# Nanobody design review: a DUF4864 protein from Aminobacter carboxidus

Target, the DUF4864 domain-containing protein: MRSAAIALMLLVLALPARADHFSIHEVQKTITEQITAFRSGDHARAYELSAPNVRENYPTLASYMALIKDSFQPIADARAFVFGPVDEINISTITQEVIIEGSDGGTYQAFYTLELQGDGVWRITGVTIQQANDRLI

Starting binder, a nanobody (VHH) of 119 residues: QVQLVESGGGLVQAGGSLRLSCTASGRTFSLSPMAWFRQAPGKEREFLATVFLSSGSTYYMDSVKGRFTISRDKGKNTVYLQMDSLKPEDTAVYYCTAIEAGLFSSAYWGQGTQVTVSS

Backbone model:
């Protein structure tokens, strides 16, 4: 009698109720806001959406924007993008792939890593980017 | 403001083919990208493929590359997913998405169409 009731309730309540759906939306919101900030020229906002580790390595807005221009121009001038696979590394670390159309017409894969900060905001701790390899068979 | 309606799902045997359609209606600003996702029961949504309006470029996840083809009907806000060499693991609800070109967080989602691949 107790075992049957417990099993039924567990089956009804077995759905993961929370974490990945809400956190993924917050991660995607941070990424969208940063790409939007780059396109609108709001570089201070783009910098603010990076985590402290990024800001420690690039301690001025100018040094940060030099990195962006040197290595991440397809993100900074993105024409369009779509969210690809997401990987929840742990409760406070999520990796999100973003497929980007650059202003050059090229297709790029960007791999964002975000961490939940002490203030409850998900911030970008790292990005890698590569051109999609559709020219090779 | 934009509504996406998927169609073309159904039951098919392994090795078979299906063609999904997605038509956007409502305010018809340029849509880029348009994309397909799927979700199997108890699994997370999985990005499959996208097409960009300006470049015409397509991009596919490795799991479907060579088997699925995304295309877009010029002059219409319709995107297609041709699915060939279907496998039982392709069983899922398939969703179409679209983003208004040049805008931020305005991804639209369709209601989905069921694809079931029997062995």
């Amino acid at each position: 009698m107790r075992s049957a009731a417990i099993a039924l309730m567990l089956l009804v309540l077995a759905l993961p109720a929370r974490a990945d759906h809400f956190s993924i939306h917050e991660v995607q919101k941070t990424i969208t806001e940063q790409i939007t900030a780059f396109r609108s020229g709001d570089h201070a906002r783009a910098y603010e959406l990076s985590a402290p580790n990024v800001r420690e390595n690039y301690p001025t807005l100018a040094s940060y924007m030099a990195l962006i221009k040197d290595s991440f121009q397809p993100i900074a001038d993105a024409r369009a993008f779509v969210f690809g696979p997401v990987d929840e590394i742990n409760i406070s670390t999520i990796t999100q792939e973003v497929i980007i159309e650059g202003s050059d017409g090229g297709t790029y894969q960007a791999f964002y890593t975000l961490e939940l900060q002490g203030d409850g905001v998900w911030r970008i701790t790292g990005v890698t980017i590569q051109q999609a390899n559709d020219r090779l068979i | 403001q934009v509504q996406l309606v998927e169609s073309g799902g159904g039951l098919v045997q392994a090795g078979g083919s299906l063609r999904l359609s997605c038509t956007a209606s409502g305010r018809t600003f340029s849509l880029s990208p348009m994309a397909w996702f799927r979700q199997a029961p108890g699994k997370e949504r999985e990005f499959l493929a996208t097409v960009f309006l300006s470049s015409g470029s397509t991009y596919y996840m490795d799991s479907v590359k060579g088997r699925f083809t995304i295309s877009r009907d010029k002059g219409k806000n319709t995107v297609y997913l041709q699915m060939d060499s279907l496998k039982p693991e392709d069983t899922a609800v398939y969703y179409c998405t679209a983003i208004e070109a040049g805008l931020f967080s305005s991804a639209y989602w369709g209601q989905g169409t069921q694809v079931t691949v029997s062995s």

The site combined a surface of target β-strands, including F81, V82, I99 and E101, with a helix bearing T36 and R39. The binder met the strands through P33 of CDR1, several CDR2 residues and nearby framework side chains, while CDR3 reached the helix. Numbering is sequential along each chain and follows no antibody scheme.

Every structure and effect on binding described here was computed rather than measured. Each mutant was built from, and compared with, the parent sequence, meaning the best design at that point.

## CDR3 and the CDR2 serines

With F104Y in CDR3, predicted binding improved relative to the parent sequence. Both rings lay against target T36, so the contacts did not explain the gain, although the added hydroxyl may have suited this partly polar helix surface. The mutation was kept.

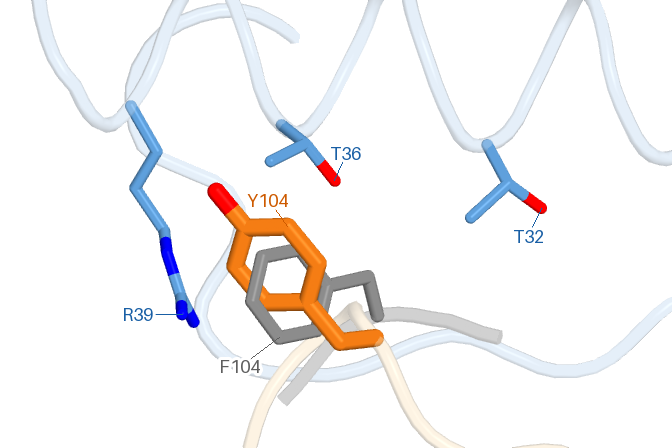
F104Y beside target T32, T36 and R39, with the old side chain in gray, the new one in orange and target residues in blue. Each close-up shows one of several predicted models, with close polar atoms joined by dashes; the text goes by what most predictions agree on, which may be fewer bonds.

Relative to the parent sequence, S54Y in CDR2 weakened the modelled association with the target. Serine had rested against target R79, and tyrosine did the same. The ring apparently added bulk without finding another partner, and S54 stayed.

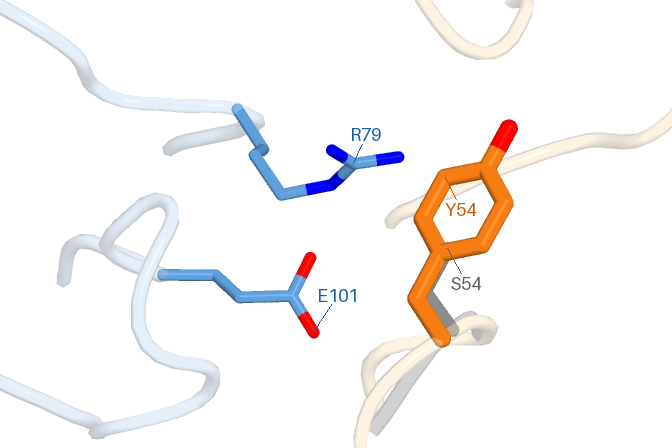
S54Y with target R79 and E101.

The predicted change in binding for S57L, also in CDR2, was a large decrease. Serine had only grazed target G105 and T107, and the mutant could not be placed reliably on the target. There may have been too little room for a branched hydrophobic side chain. The mutation was dropped.

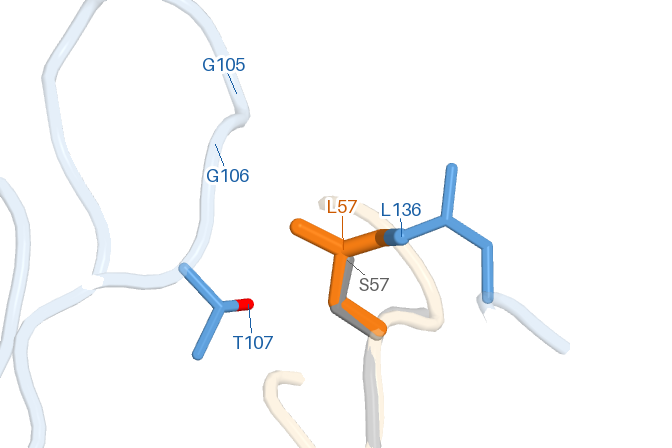
S57L near target G105, G106, T107 and L136.

## Contacts across the strands and helix

With P33F in CDR1, predicted binding fell far below that of the parent sequence. Proline had fitted against target F81 and V82, whereas the mutant gave no dependable complex. Phenylalanine matched the hydrophobic character of this patch but was probably too large for it, so proline was retained.

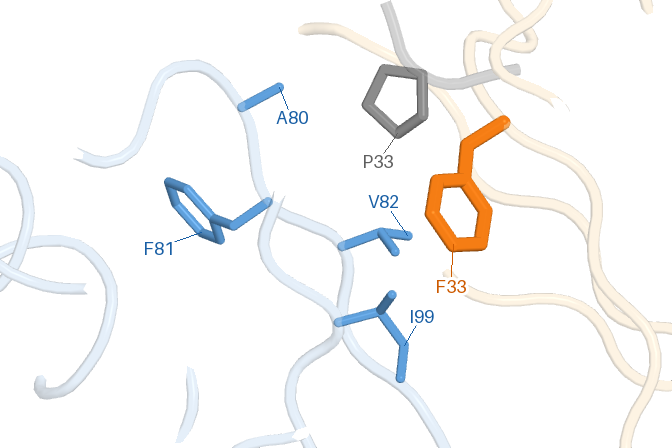
P33F facing target A80, F81, V82 and I99.

S32Y/S54K greatly weakened the modelled association and was discarded. Binder S32 in CDR1 had brushed target A80 and E101, while S54 had met target R79. No trustworthy pose emerged for the pair. Crowding by tyrosine and repulsion between lysine and R79 were both plausible, but could not be separated.

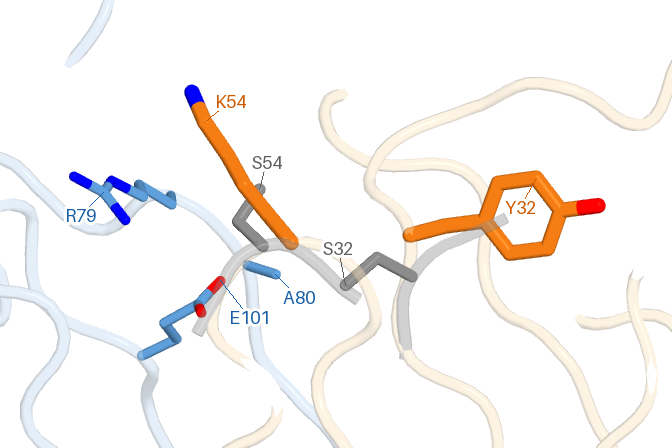
S32Y/S54K with target R79, A80 and E101.

For Y59H/L103S, the prediction was a large decrease in binding. Binder Y59 in CDR2 had hydrogen-bonded to target E97 and Q109 while lying across I99, T107 and A132. Binder L103 in CDR3 had leaned on target I35, R39 and F81. The mutant had no well-defined binding position, perhaps because both replacements offered less nonpolar surface and histidine lacked the reach of the tyrosine hydroxyl. Neither was kept.

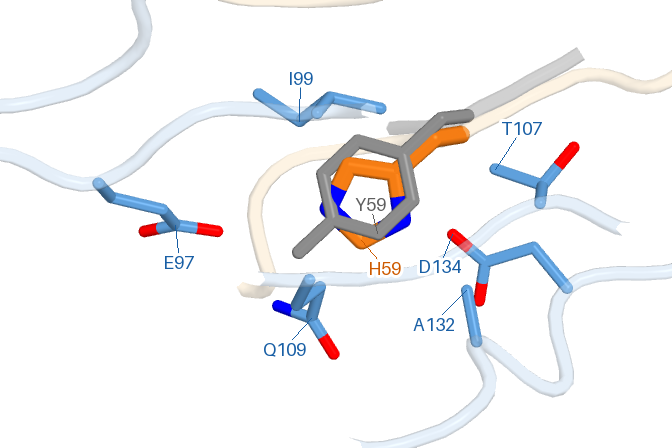
Y59H among target E97, I99, T107, Q109, A132 and D134.

With L103Q/Y104I, predicted binding was much weaker than for the parent sequence. The original residues had covered target I35, T36, R39 and F81, and their replacements could not be positioned with confidence. Added polarity at 103 or the β-branched side chain at 104 may have disturbed the fit of CDR3 against the helix. The pair was rejected.

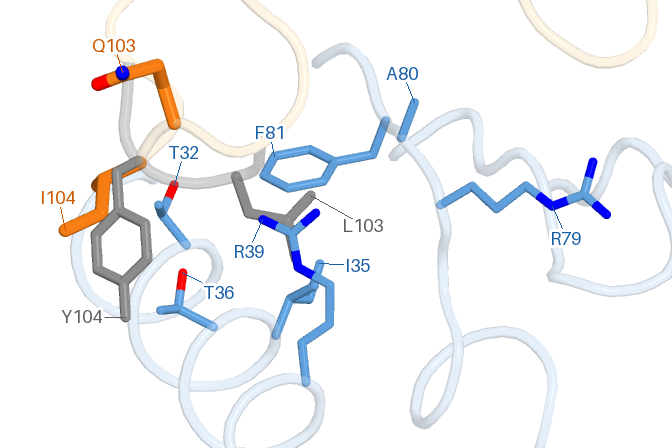
L103Q/Y104I near target T32, I35, T36, R39 and F81.

Relative to the parent sequence, F52I/L103F sharply weakened the modelled association and was set aside. Binder F52 in CDR2 had spanned target A80, I99 and E101, and L103 had bridged helix and strand. No reliable complex remained to inspect. Isoleucine may have been a poor substitute for the broad ring at 52, though extra bulk at 103 could also have contributed.

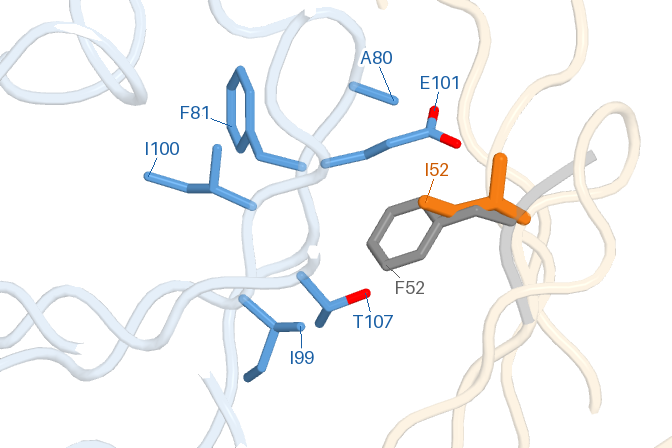
F52I laid onto the parent pose, with target A80, F81, I99 and E101.

The computed effect of P33K was a large decrease in binding. The contact of proline with target F81 and V82 gave way to an uncertain placement. A long, charged side chain was presumably costly to bury against those nonpolar residues, and the parent sequence stood.

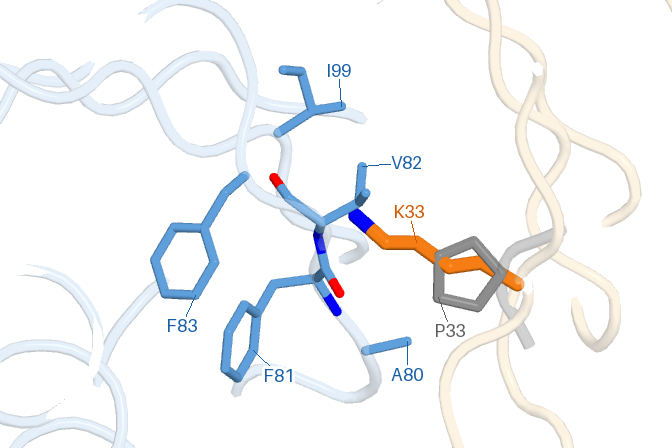
P33K laid onto the parent pose, with target A80, F81, V82, F83 and I99.

With P33T/L103F, predicted binding weakened, and neither mutation was adopted. Threonine only skimmed target A80, F81 and V82. Binder F103 lay against target T36 and R39, with a backbone hydrogen bond to T36, but lacked the leucine's contacts with I35 and F81. Elsewhere, binder F52 reached target I100 and S54 bonded to target R79, while S55 lost target G105. Looser coverage of F81 may have outweighed the gains.

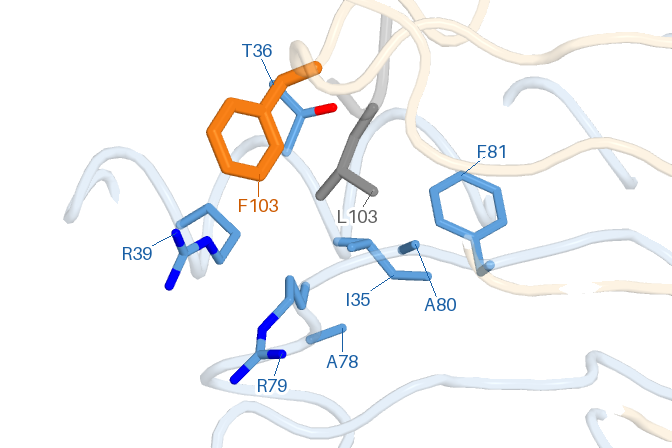
L103F beside target I35, T36, R39 and F81.

## The base of CDR3 and the CDR2 loop

Relative to the parent sequence, I99N in the binder's CDR3 strengthened the modelled association and was carried forward. Both side chains made only glancing contact with target F81, but binder Y104 now met target I35 and R39 and hydrogen-bonded to R39. The benefit therefore seemed indirect, perhaps arising from a shift in how the loop sat.

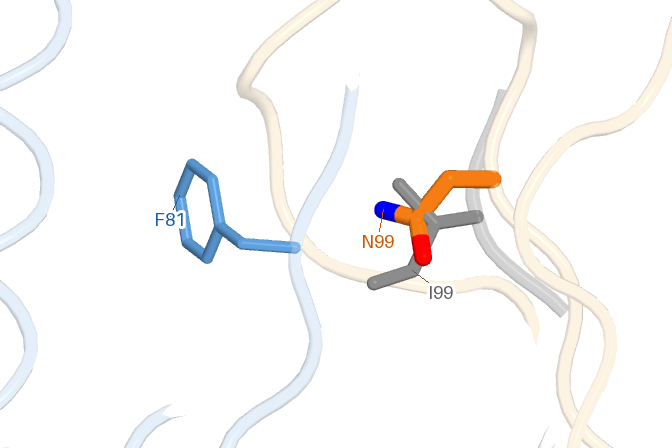
Binder I99N beside target F81.

The predicted change for F52N/N99L was a large decrease in binding. Binder F52 had covered target A80, I99 and E101, N99 had scarcely reached target F81, and the mutant yielded no credible pose. Losing the ring at 52 was again a possible cause, but this pair also removed the favorable asparagine at 99. Both mutations were dropped.

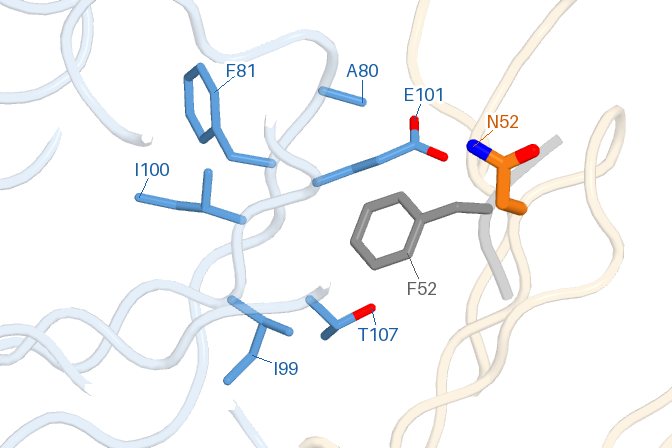
F52N laid onto the parent pose, with target A80, F81, I99 and E101.

With S54T/S55H, predicted binding weakened relative to the parent sequence. Threonine gave up the contact with target R79 and only brushed E101. Binder S55 had held target E101 through both backbone and side-chain hydrogen bonds. Histidine bonded to R79 and E101 and still met target G105, but lacked the backbone bond. The smaller serines probably let the loop sit closer, and both were retained.

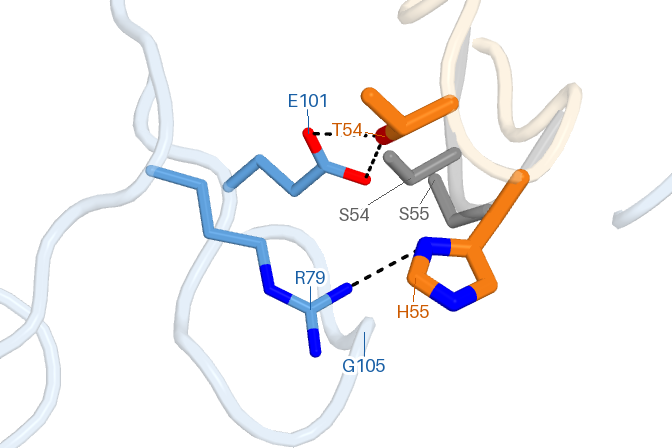
S54T/S55H with target R79, E101 and G105.

## The CDR3 tip and CDR1

Y104T/S105N strengthened the modelled association and entered the parent sequence. Tyrosine had contacted target I35, T36, R39 and F81, with hydrogen bonds to R39 and the A78 backbone, whereas threonine merely grazed target T32. Neither residue at 105 made a lasting contact. Meanwhile, binder F52 gained target I100, and N99 bonded to the backbone of target F81. A better fit on the strands may have offset the losses on the helix, though neither mutation could be credited alone.

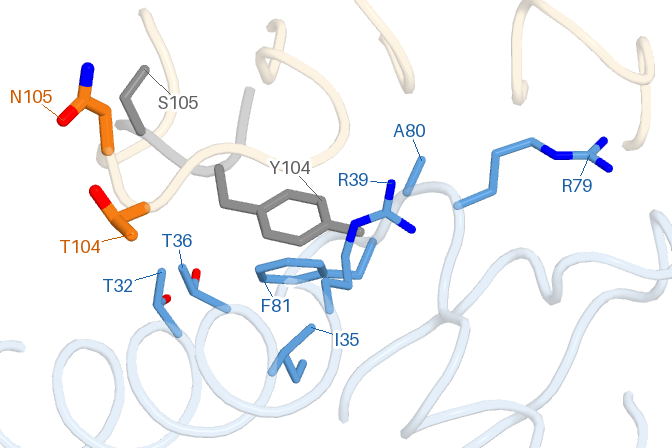
Y104T/S105N near target T32, I35, T36, R39 and F81.

For P33A/T104Y, the prediction was an increase in binding, and both mutations were kept. Alanine touched target V82 only lightly, where proline had pressed against F81 and V82. The restored tyrosine, like threonine, just reached target T32. Binder N105 now lay against target F81 and took over the hydrogen bond to its backbone from N99, while binder F47 and T50 lost target V82. A smaller residue at 33 may have allowed this rearrangement, but it was not tested alone.

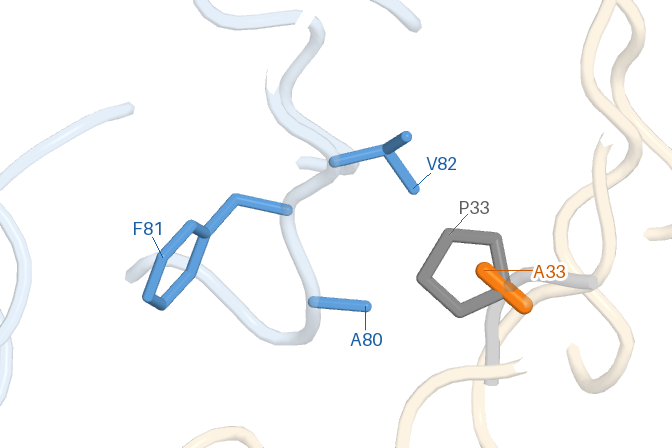
P33A facing target A80, F81 and V82.

With F29S/L103P, predicted binding improved relative to the parent sequence, and the pair was adopted. Position 29 in CDR1 had no persistent target contact before or after. Proline at 103 preserved the backbone hydrogen bond to target T36 but lost the leucine's packing there. The contacts did not account for the gain, although proline may have stiffened CDR3 in a suitable shape.

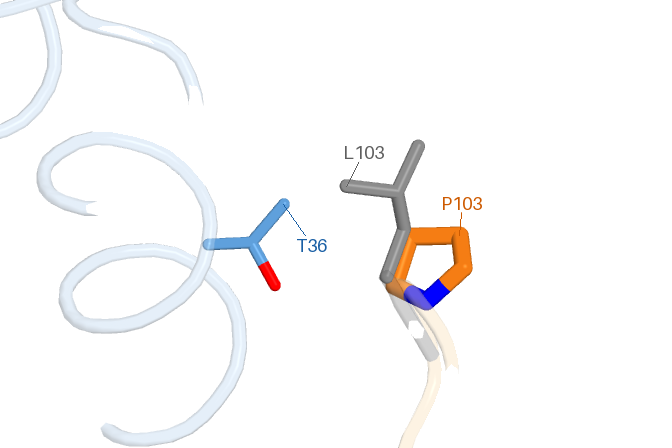
L103P beside target T36.

## The interface as a whole

The best design carried F29S/P33A/I99N/L103P/F104Y/S105N. It was predicted to bind far better than the starting nanobody, and its interface was modelled with confidence.

Final sequence: QVQLVESGGGLVQAGGSLRLSCTASGRTSSLSAMAWFRQAPGKEREFLATVFLSSGSTYYMDSVKGRFTISRDKGKNTVYLQMDSLKPEDTAVYYCTANEAGPYNSAYWGQGTQVTVSS

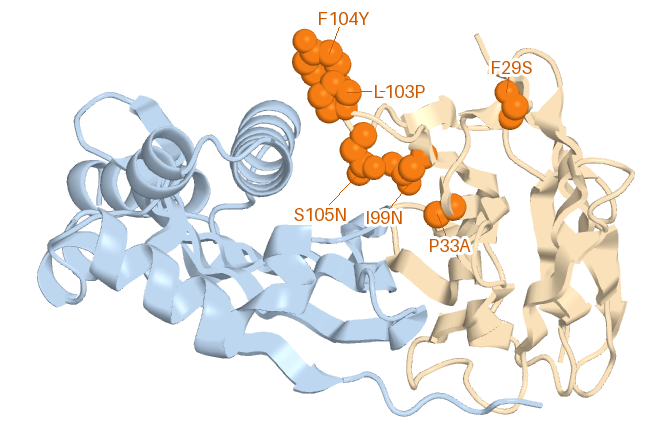
The final complex, with the target in pale blue, the binder in pale orange and side chains that differ from the start as orange spheres.

The predictions favored aromatic CDR2 residues over the target strands. Binder F52 covered target A80 to V82 and I99 to E101, while Y59 combined ring contacts with hydrogen bonds to target E97 and Q109. Every mutant that replaced either fared much worse, though always with a second mutation present. Binder S55 supplied hydrogen bonds to target E101. In the framework, which was never varied, F47 and M61 met target P85, while the Y60 backbone and a salt bridge from K65 engaged target D134.

In CDR3, the favored combination was asparagine at 99, proline at 103 with its backbone bonded to target T36, tyrosine at 104, and asparagine at 105 bonded to the backbone of target F81. Extensive side-chain contact with the helix did not appear necessary. Elsewhere on the binder, the predictions favored small residues: alanine or proline at 33 and serine at 54, 55 and 57. They argued against bulk or a positive charge at 33, larger side chains in place of those serines, and giving up F52 or Y59.